# Nanobody Design Against Pcc1, One Mutant at a Time

Our target was the transcription factor Pcc1 from Candidatus Parvarchaeota.

Target sequence: MSKPFKFEAILRIDKGREFAENALPSLLGGFTKSDRFKLSARTKGGIMQIDIKAADASMLHSVMNTLISTIKTLEMIDKYE

Starting nanobody, numbered sequentially along the chain: QVQLVESGGGSAQPGGSLRLSCAVSGSGFEIYSLGWFRQAPGKQRELVARIRVKSNSINYADSVKGRFTISRDNGWNTVYLQSNSLKPEDSAVYYCNVLVFQLEDGRYYPYWGQGTQVTVSS

A model of the two together, with the target as the first chain:
Amino acid sequence: MSKPFKFEAILRIDKGREFAENALPSLLGGFTKSDRFKLSARTKGGIMQIDIKAADASMLHSVMNTLISTIKTLEMIDKYE
Amino acid sequence: QVQLVESGGGSAQPGGSLRLSCAVSGSGFEIYSLGWFRQAPGKQRELVARIRVKSNSINYADSVKGRFTISRDNGWNTVYLQSNSLKPEDSAVYYCNVLVFQLEDGRYYPYWGQGTQVTVSS
Repeated sequence: MSKPFKFEAILRIDKGREFAENALPSLLGGFTKSDRFKLSARTKGGIMQIDIKAADASMLHSVMNTLISTIKTLEMIDKYE
Repeated sequence: QVQLVESGGGSAQPGGSLRLSCAVSGSGFEIYSLGWFRQAPGKQRELVARIRVKSNSINYADSVKGRFTISRDNGWNTVYLQSNSLKPEDSAVYYCNVLVFQLEDGRYYPYWGQGTQVTVSS
């Protein structure tokens, strides 16, 4: 309905096509359903761009922390696979 | 648009079984992955099982390996979670999750069901 999201962020990850394709389900599926934030992503040429919209700064901070933590975990697993 | 209808939750005794279903409907998208997540009170949401549609690869949480089986029909419209040898620690709200690729704008979007309660008596 109305646009309750006053905070937006974009996270760009240049880790190649394979990383982007494998990481998307974990990155976007790692959140509980909520009306306080919205996520989407696109990929182009091995760059993954995640668009985050959040109701307030606290929610944006929480979402960003979760995304970054997930990326760190996936990056470590990818290196030892 | 994308709609998710979950079913199959409820109560079970330890050692029992439940089968969860999630039907995905709508148009204008391709399904990229399908899965189940769960969240118990006071705990963080966790992945239970996921299928990636293109590769047909399946991932399970370590806590459910050997007990839970994720599957889908040939049309990829319904995903199932067969949950066997249930334990009290499996009690949680189970959410169907679908990652879609929207054809109109070329973006990936996550969608979640409303959740279904699974309760295993202690």

Every structure and binding outcome here was predicted by a computer model, and none was measured.

## Mutant 1

We began in the binder's CDR3 loop, with tyrosine 108 to serine. Against the starting design, our current lead, the prediction came back worse. Tyr108 had rested against the target's Leu24 and Ala41 and shared a backbone hydrogen bond with Ala41. With serine, the model could not place the binder reliably. Serine can make the same backbone bond, so the missing ring was the likelier problem.

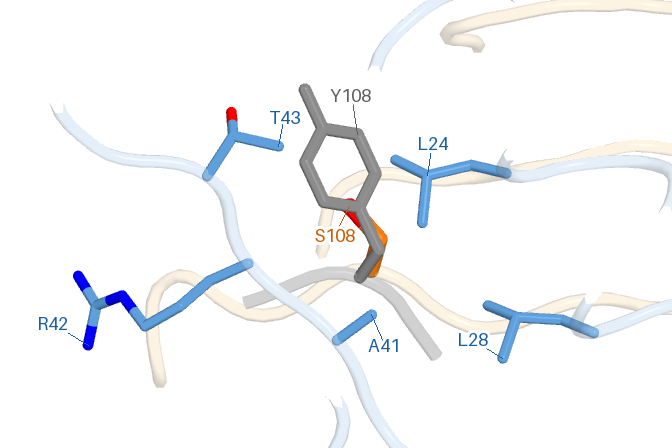
Tyrosine 108 to serine, with the old side chain in gray, the new in orange, and target residues including Leu24 and Ala41 in blue. Here and below, any dashes link polar atoms that lie close in one sampled model; the text goes by what most predictions agree on, which may be fewer bonds.

## Mutant 2

This mutant combined leucine 99 to phenylalanine, glycine 106 to alanine and arginine 107 to serine. Relative to the current lead, these CDR3 changes weakened the predicted interaction.

The binder's Leu99 had nestled against Leu24, Pro25 and Leu28 on a target helix, while Gly106 only grazed the target's Arg42. Arg107 had hydrogen-bonded to the target's Ser40 and formed a salt bridge with its Asp51. No dependable complex emerged. Crowding at the helix or the missing charge could have been responsible.

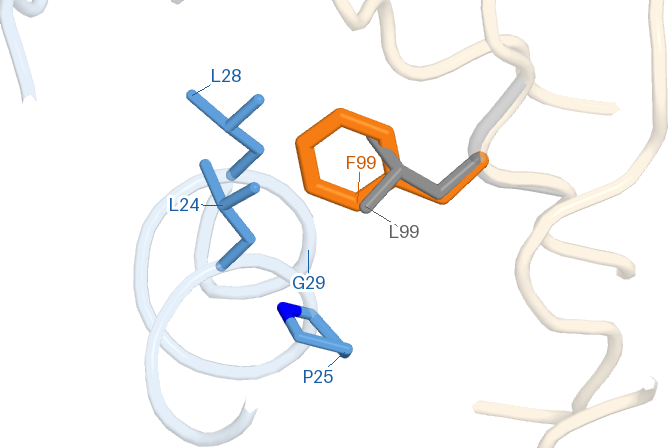
Leucine 99 to phenylalanine, laid onto the earlier design's pose, near target Leu24, Pro25 and Leu28.

## Mutant 3

With asparagine 59 to phenylalanine, in CDR2, predicted binding stayed put. The binder's Asn59 had lacked a steady partner, and the new ring leaned on Glu81 at the end of the target chain. A charged terminal residue probably offered a hydrophobic ring little shelter. The current lead stood.

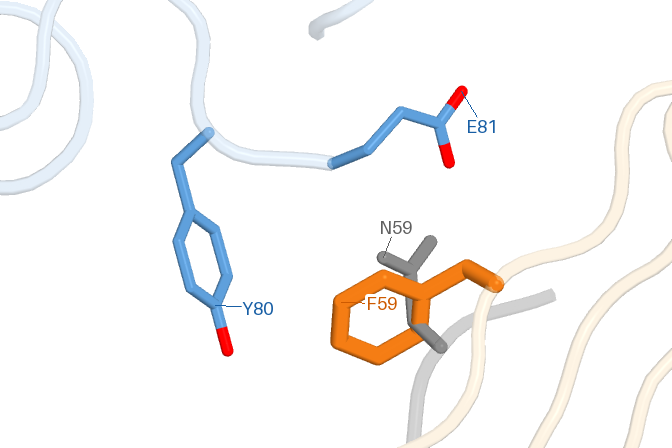
Asparagine 59 to phenylalanine, beside target Tyr80 and Glu81.

## Mutant 4

Next came leucine 99 to phenylalanine with tyrosine 108 to phenylalanine. The computed verdict against the current lead was worse. Both original binder residues had touched the target's Leu24, and the mutant's placement was uncertain. Position 108 lost only a hydroxyl, whereas position 99 gained bulk. That made crowding at 99 a reasonable suspect again, although neither change was tested alone.

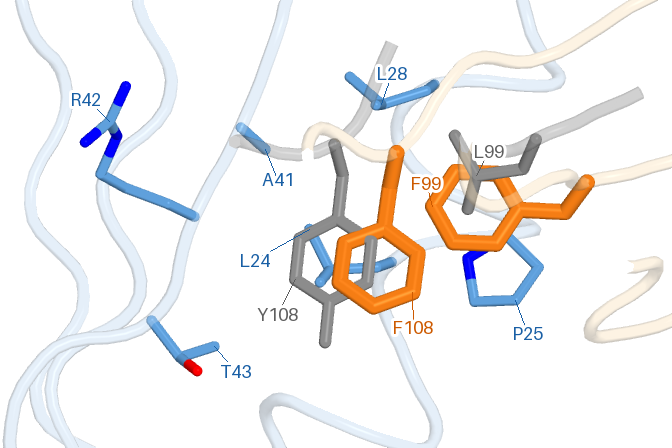
Tyrosine 108 and leucine 99, each changed to phenylalanine, near target Leu24, Pro25, Leu28 and Ala41.

## Mutant 5

Relative to the current lead, leucine 99 to isoleucine made the modelled interaction neither stronger nor weaker. The binder's Ile99 still met the target's Pro25 and Leu28, but no longer Leu24. The helix apparently tolerated a hydrophobic side chain of the same size with different branching. The current lead was unchanged.

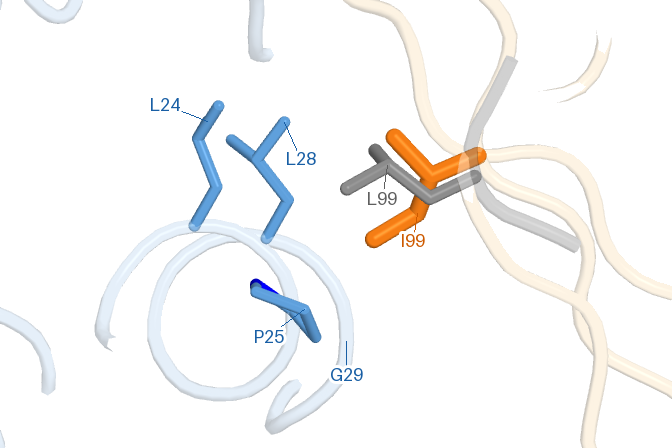
Leucine 99 to isoleucine, facing target Leu24, Pro25 and Leu28.

## Mutant 6

As for tyrosine 108 to arginine, expected binding went down. The binder's tyrosine had covered the target's Leu24 and Ala41, and the arginine version found no convincing arrangement. With both a small polar residue and a long charged one faring poorly, this nonpolar patch seemed to prefer a broad, uncharged ring.

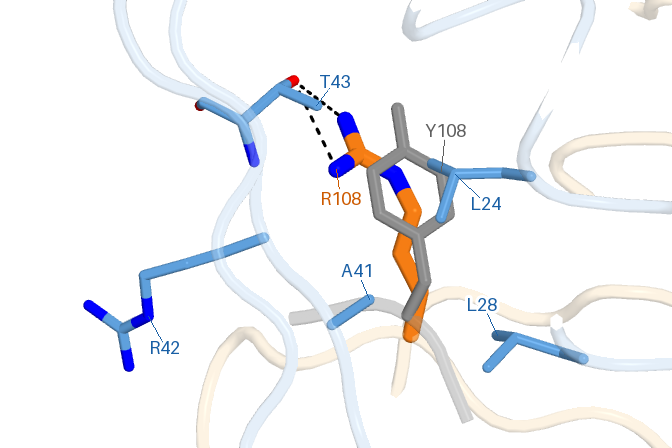
Tyrosine 108 to arginine, near target Leu24, Ala41 and Arg42.

## Mutant 7

Here tyrosine 32 to aspartate, in CDR1, accompanied tyrosine 109 to phenylalanine, in CDR3. Set against the current lead, the pair was predicted to be worse.

The binder's Tyr32 had lain over the target's Leu24 and Pro25 and hydrogen-bonded to the backbone of Glu21. Tyr109 had touched the target's Ser40. The new contacts could not be established. Putting a short, charged residue beside a nonpolar surface was the more drastic change, but the two effects were inseparable.

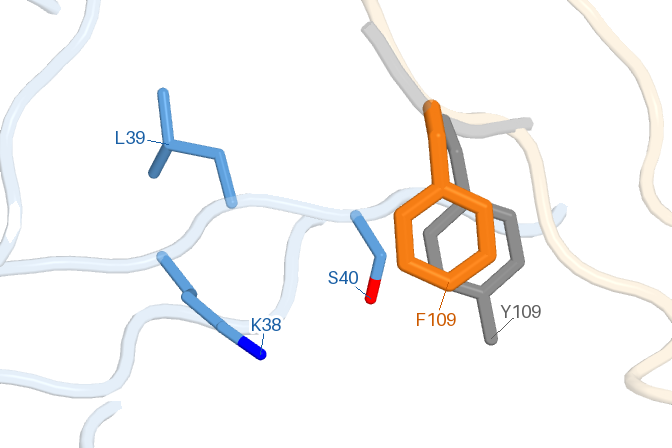
Tyrosine 109 to phenylalanine, alongside target Lys38, Leu39 and Ser40.

## Mutant 8

Compared with the current lead, proline 110 to alanine made the computed interaction weaker. The binder's Pro110 had sat against the target's Leu28, and without it the binding geometry became unclear. Proline restricts the backbone as well as offering a nonpolar surface, so alanine may have loosened this end of CDR3.

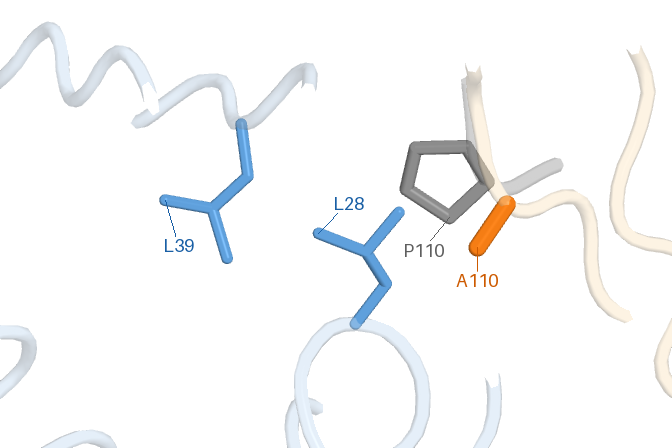
Proline 110 to alanine, near target Leu28 and Leu39.

## Mutant 9

For serine 33 to isoleucine with tyrosine 109 to asparagine, predicted binding fell. The binder's Ser33 had met the target's Pro25, and Tyr109 the target's Ser40. The model offered no trustworthy structure for the mutant. Isoleucine may have crowded the helix, or asparagine may have covered the strand less well. The starting design remained the current lead.

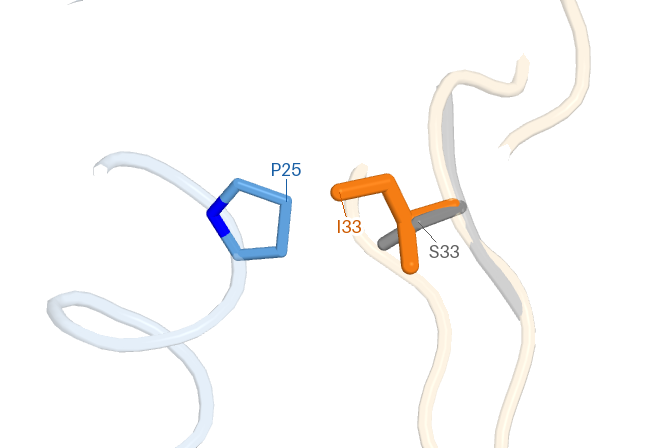
Serine 33 to isoleucine, laid onto the earlier design's pose, beside target Pro25.

## Mutant 10

This mutant carried arginine 52 to isoleucine, asparagine 59 to phenylalanine and proline 110 to alanine. Against the current lead, the prediction was far better, and all three changes were carried forward.

The binder's Arg52, in CDR2, had hydrogen-bonded to the backbone of the target's Asn22, whereas Ile52 merely brushed that residue and Glu21. Phe59 had no steady partner, and Ala110 kept the contact with the target's Leu28. The gains appeared in the binder's framework, where Phe37 now reached the target's Gly30 and Trp112 hydrogen-bonded to the target backbone at Gly29.

Perhaps the binder had settled more snugly, since the changed residues' own contacts hardly explained the gain. On their own, the change at 59 had been neutral and the one at 110 unfavorable. That pointed to position 52 or to the combination, but Ile52 was never tested alone.

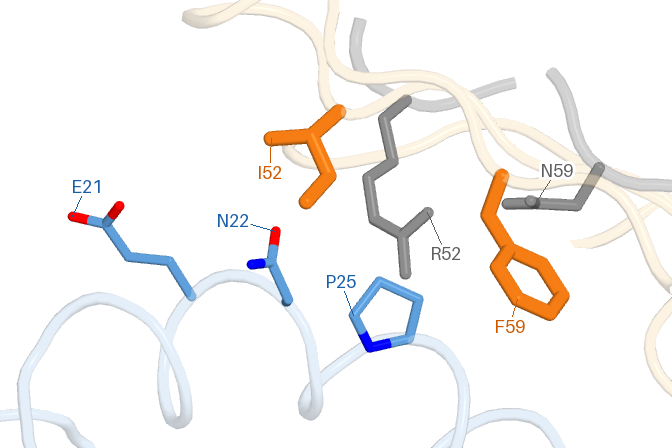
Arginine 52 to isoleucine and asparagine 59 to phenylalanine, with target Glu21, Asn22 and Pro25.

## Mutant 11

Relative to the current lead, isoleucine 58 to threonine weakened the predicted interaction, and it was set aside. Neither residue at this CDR2 position held a steady contact with the target, so the contacts did not explain the loss.

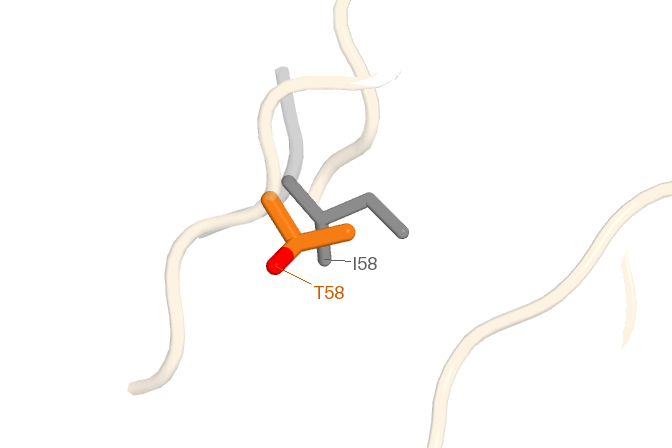
Isoleucine 58 to threonine, with no target residue close enough to draw.

## Mutant 12

With serine 33 to threonine, arginine 107 to isoleucine and tyrosine 109 to phenylalanine, modelled binding dropped sharply. The original binder residues had engaged the target's Pro25, Ser40, Arg42 and Asp51, and the mutant could not be positioned with confidence. Two of the changes were conservative, but isoleucine could replace neither arginine's hydrogen bond to Ser40 nor its salt bridge to Asp51. That was a plausible, unproven cause.

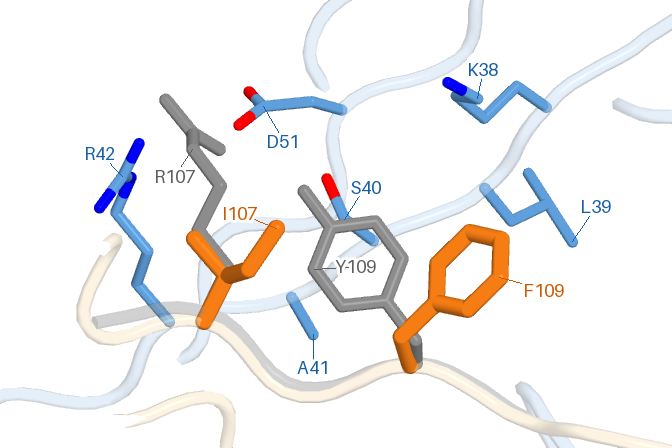
Arginine 107 to isoleucine and tyrosine 109 to phenylalanine, near target Ser40, Arg42 and Asp51.

## Mutant 13

Then came arginine 50 to histidine, in CDR2, with arginine 107 to glutamine. Beside the current lead, the computed result was worse.

The binder's His50 touched the target's Pro25, as arginine had. Gln107 hydrogen-bonded to the target's Ser40 and Arg42 and removed a positive charge from beside Arg42, but the salt bridge to Asp51 was gone. The bridge may have been worth more than that relief, though histidine could also have contributed to the loss.

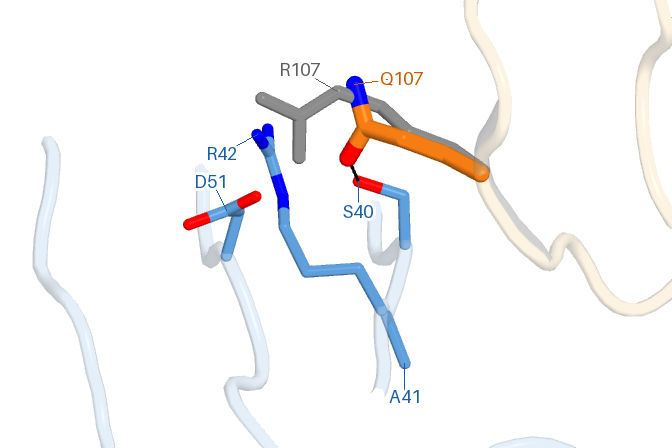
Arginine 107 to glutamine, among target Ser40, Arg42 and Asp51.

## Mutant 14

Here the changes were tyrosine 32 to phenylalanine, serine 33 to glycine and arginine 107 to leucine. Relative to the current lead, they made the expected interaction far weaker, and no reliable complex was found.

The binder's Phe32 lacked the hydroxyl that had presumably bonded to the target's Glu21, and Gly33 had no side chain to offer the target's Pro25. Leu107 brought a hydrocarbon to a polar site. Any of these could have mattered, but both large losses had involved a hydrophobic residue at 107.

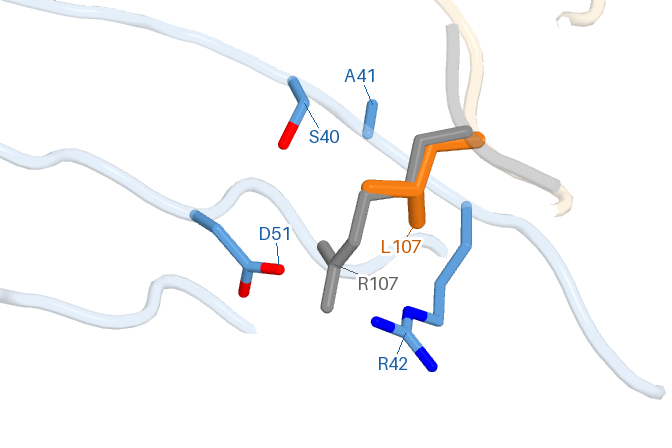
Arginine 107 to leucine, near target Ser40, Arg42 and Asp51.

## Mutant 15

When leucine 99 to isoleucine came up again, predicted binding rose, and this mutant became the current lead. Like leucine, the binder's Ile99 met the target's Leu24, Pro25 and Leu28. In mutant 5, the same change had lost Leu24 and brought no benefit. The intervening changes may have seated the binder so that isoleucine's branching suited the helix better.

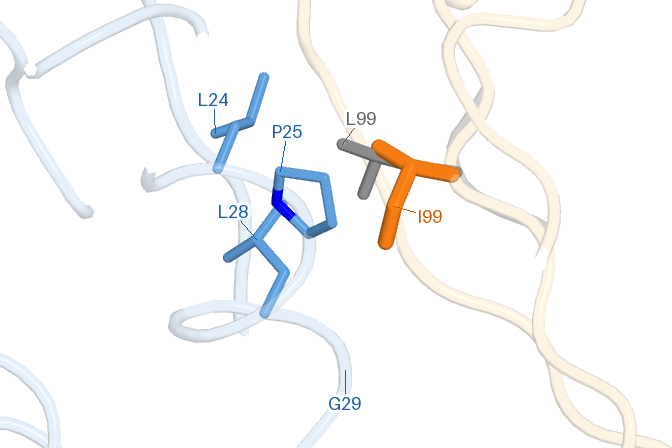
Leucine 99 to isoleucine, beside target Leu24, Pro25, Leu28 and Gly29.

## Mutant 16

Isoleucine 58 to threonine also returned. Against the current lead, it was predicted to be equivalent, and it was not adopted. Once more, neither binder residue steadily touched the target, leaving no visible reason why an earlier penalty had disappeared.

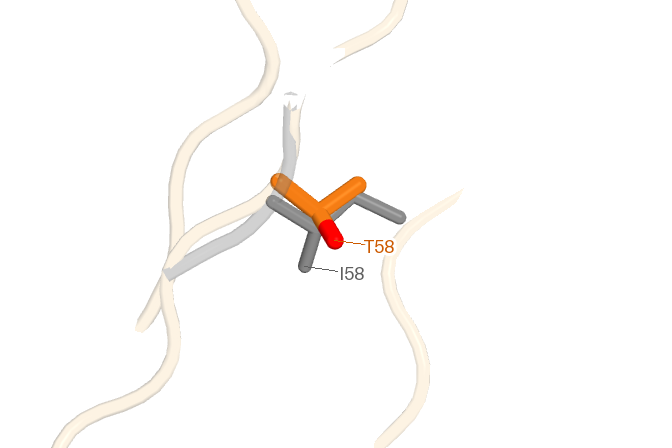
Isoleucine 58 to threonine, with no target residue within drawing distance.

## Mutant 17

With arginine 50 to asparagine and isoleucine 58 to threonine together, computed binding went up, and both changes were kept.

The binder's Asn50 retained the contact with the target's Pro25, and it also rested against the target's Tyr80 and hydrogen-bonded to it. Position 58, previously unengaged, now formed a backbone-to-backbone hydrogen bond with the target's Glu81. Shortening the side chain at 50 may have let the target's tail approach CDR2. Threonine alone had not helped, so Asn50 seemed necessary to the gain, but whether it sufficed was untested.

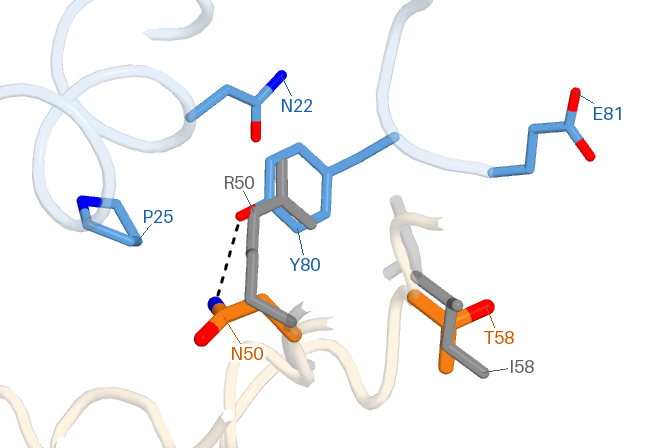
Arginine 50 to asparagine and isoleucine 58 to threonine, with target Pro25, Tyr80 and Glu81.

## What the predictions favored

Mutant 17 was the overall best, with a confidently modelled interface and far better predicted binding than the start. It carried Asn50, Ile52, Thr58, Phe59, Ile99 and Ala110.

Final sequence: QVQLVESGGGSAQPGGSLRLSCAVSGSGFEIYSLGWFRQAPGKQRELVANIIVKSNSTFYADSVKGRFTISRDNGWNTVYLQSNSLKPEDSAVYYCNVIVFQLEDGRYYAYWGQGTQVTVSS

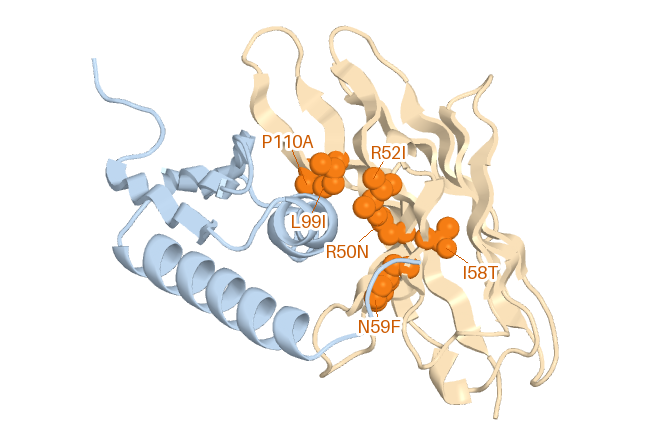
The whole final complex, with the target in pale blue, the binder in pale orange, and side chains that differ from the start as orange spheres.

So what did this target want? Around its Leu24, Pro25 and Leu28, the predictions favored nonpolar surfaces from the binder: a medium-sized aliphatic residue at 99, ultimately isoleucine, and tyrosines at 32 and 108. Along the target's strands, they favored the backbone bond from the binder's Tyr108 to Ala41, and an arginine at binder position 107 reaching Ser40 and Asp51.

In CDR2, they favored a short polar residue at 50 and hydrophobic ones at 52 and 59, all finally touching the target's Tyr80, with the backbone of Thr58 holding the target's Glu81. The binder's framework residues Phe37, Arg45 and Trp112 met the target between Gly29 and Lys33, but were never varied.

The predictions argued most directly against serine or arginine at 108. They also disfavored mutants with phenylalanine at 99 or replacements at 32, 33, 107 or 109, although those changes always came in company. Finally, they favored Ala110, Thr58 and Ile99 only in particular combinations, so the value of each appeared to depend on the rest of the binder.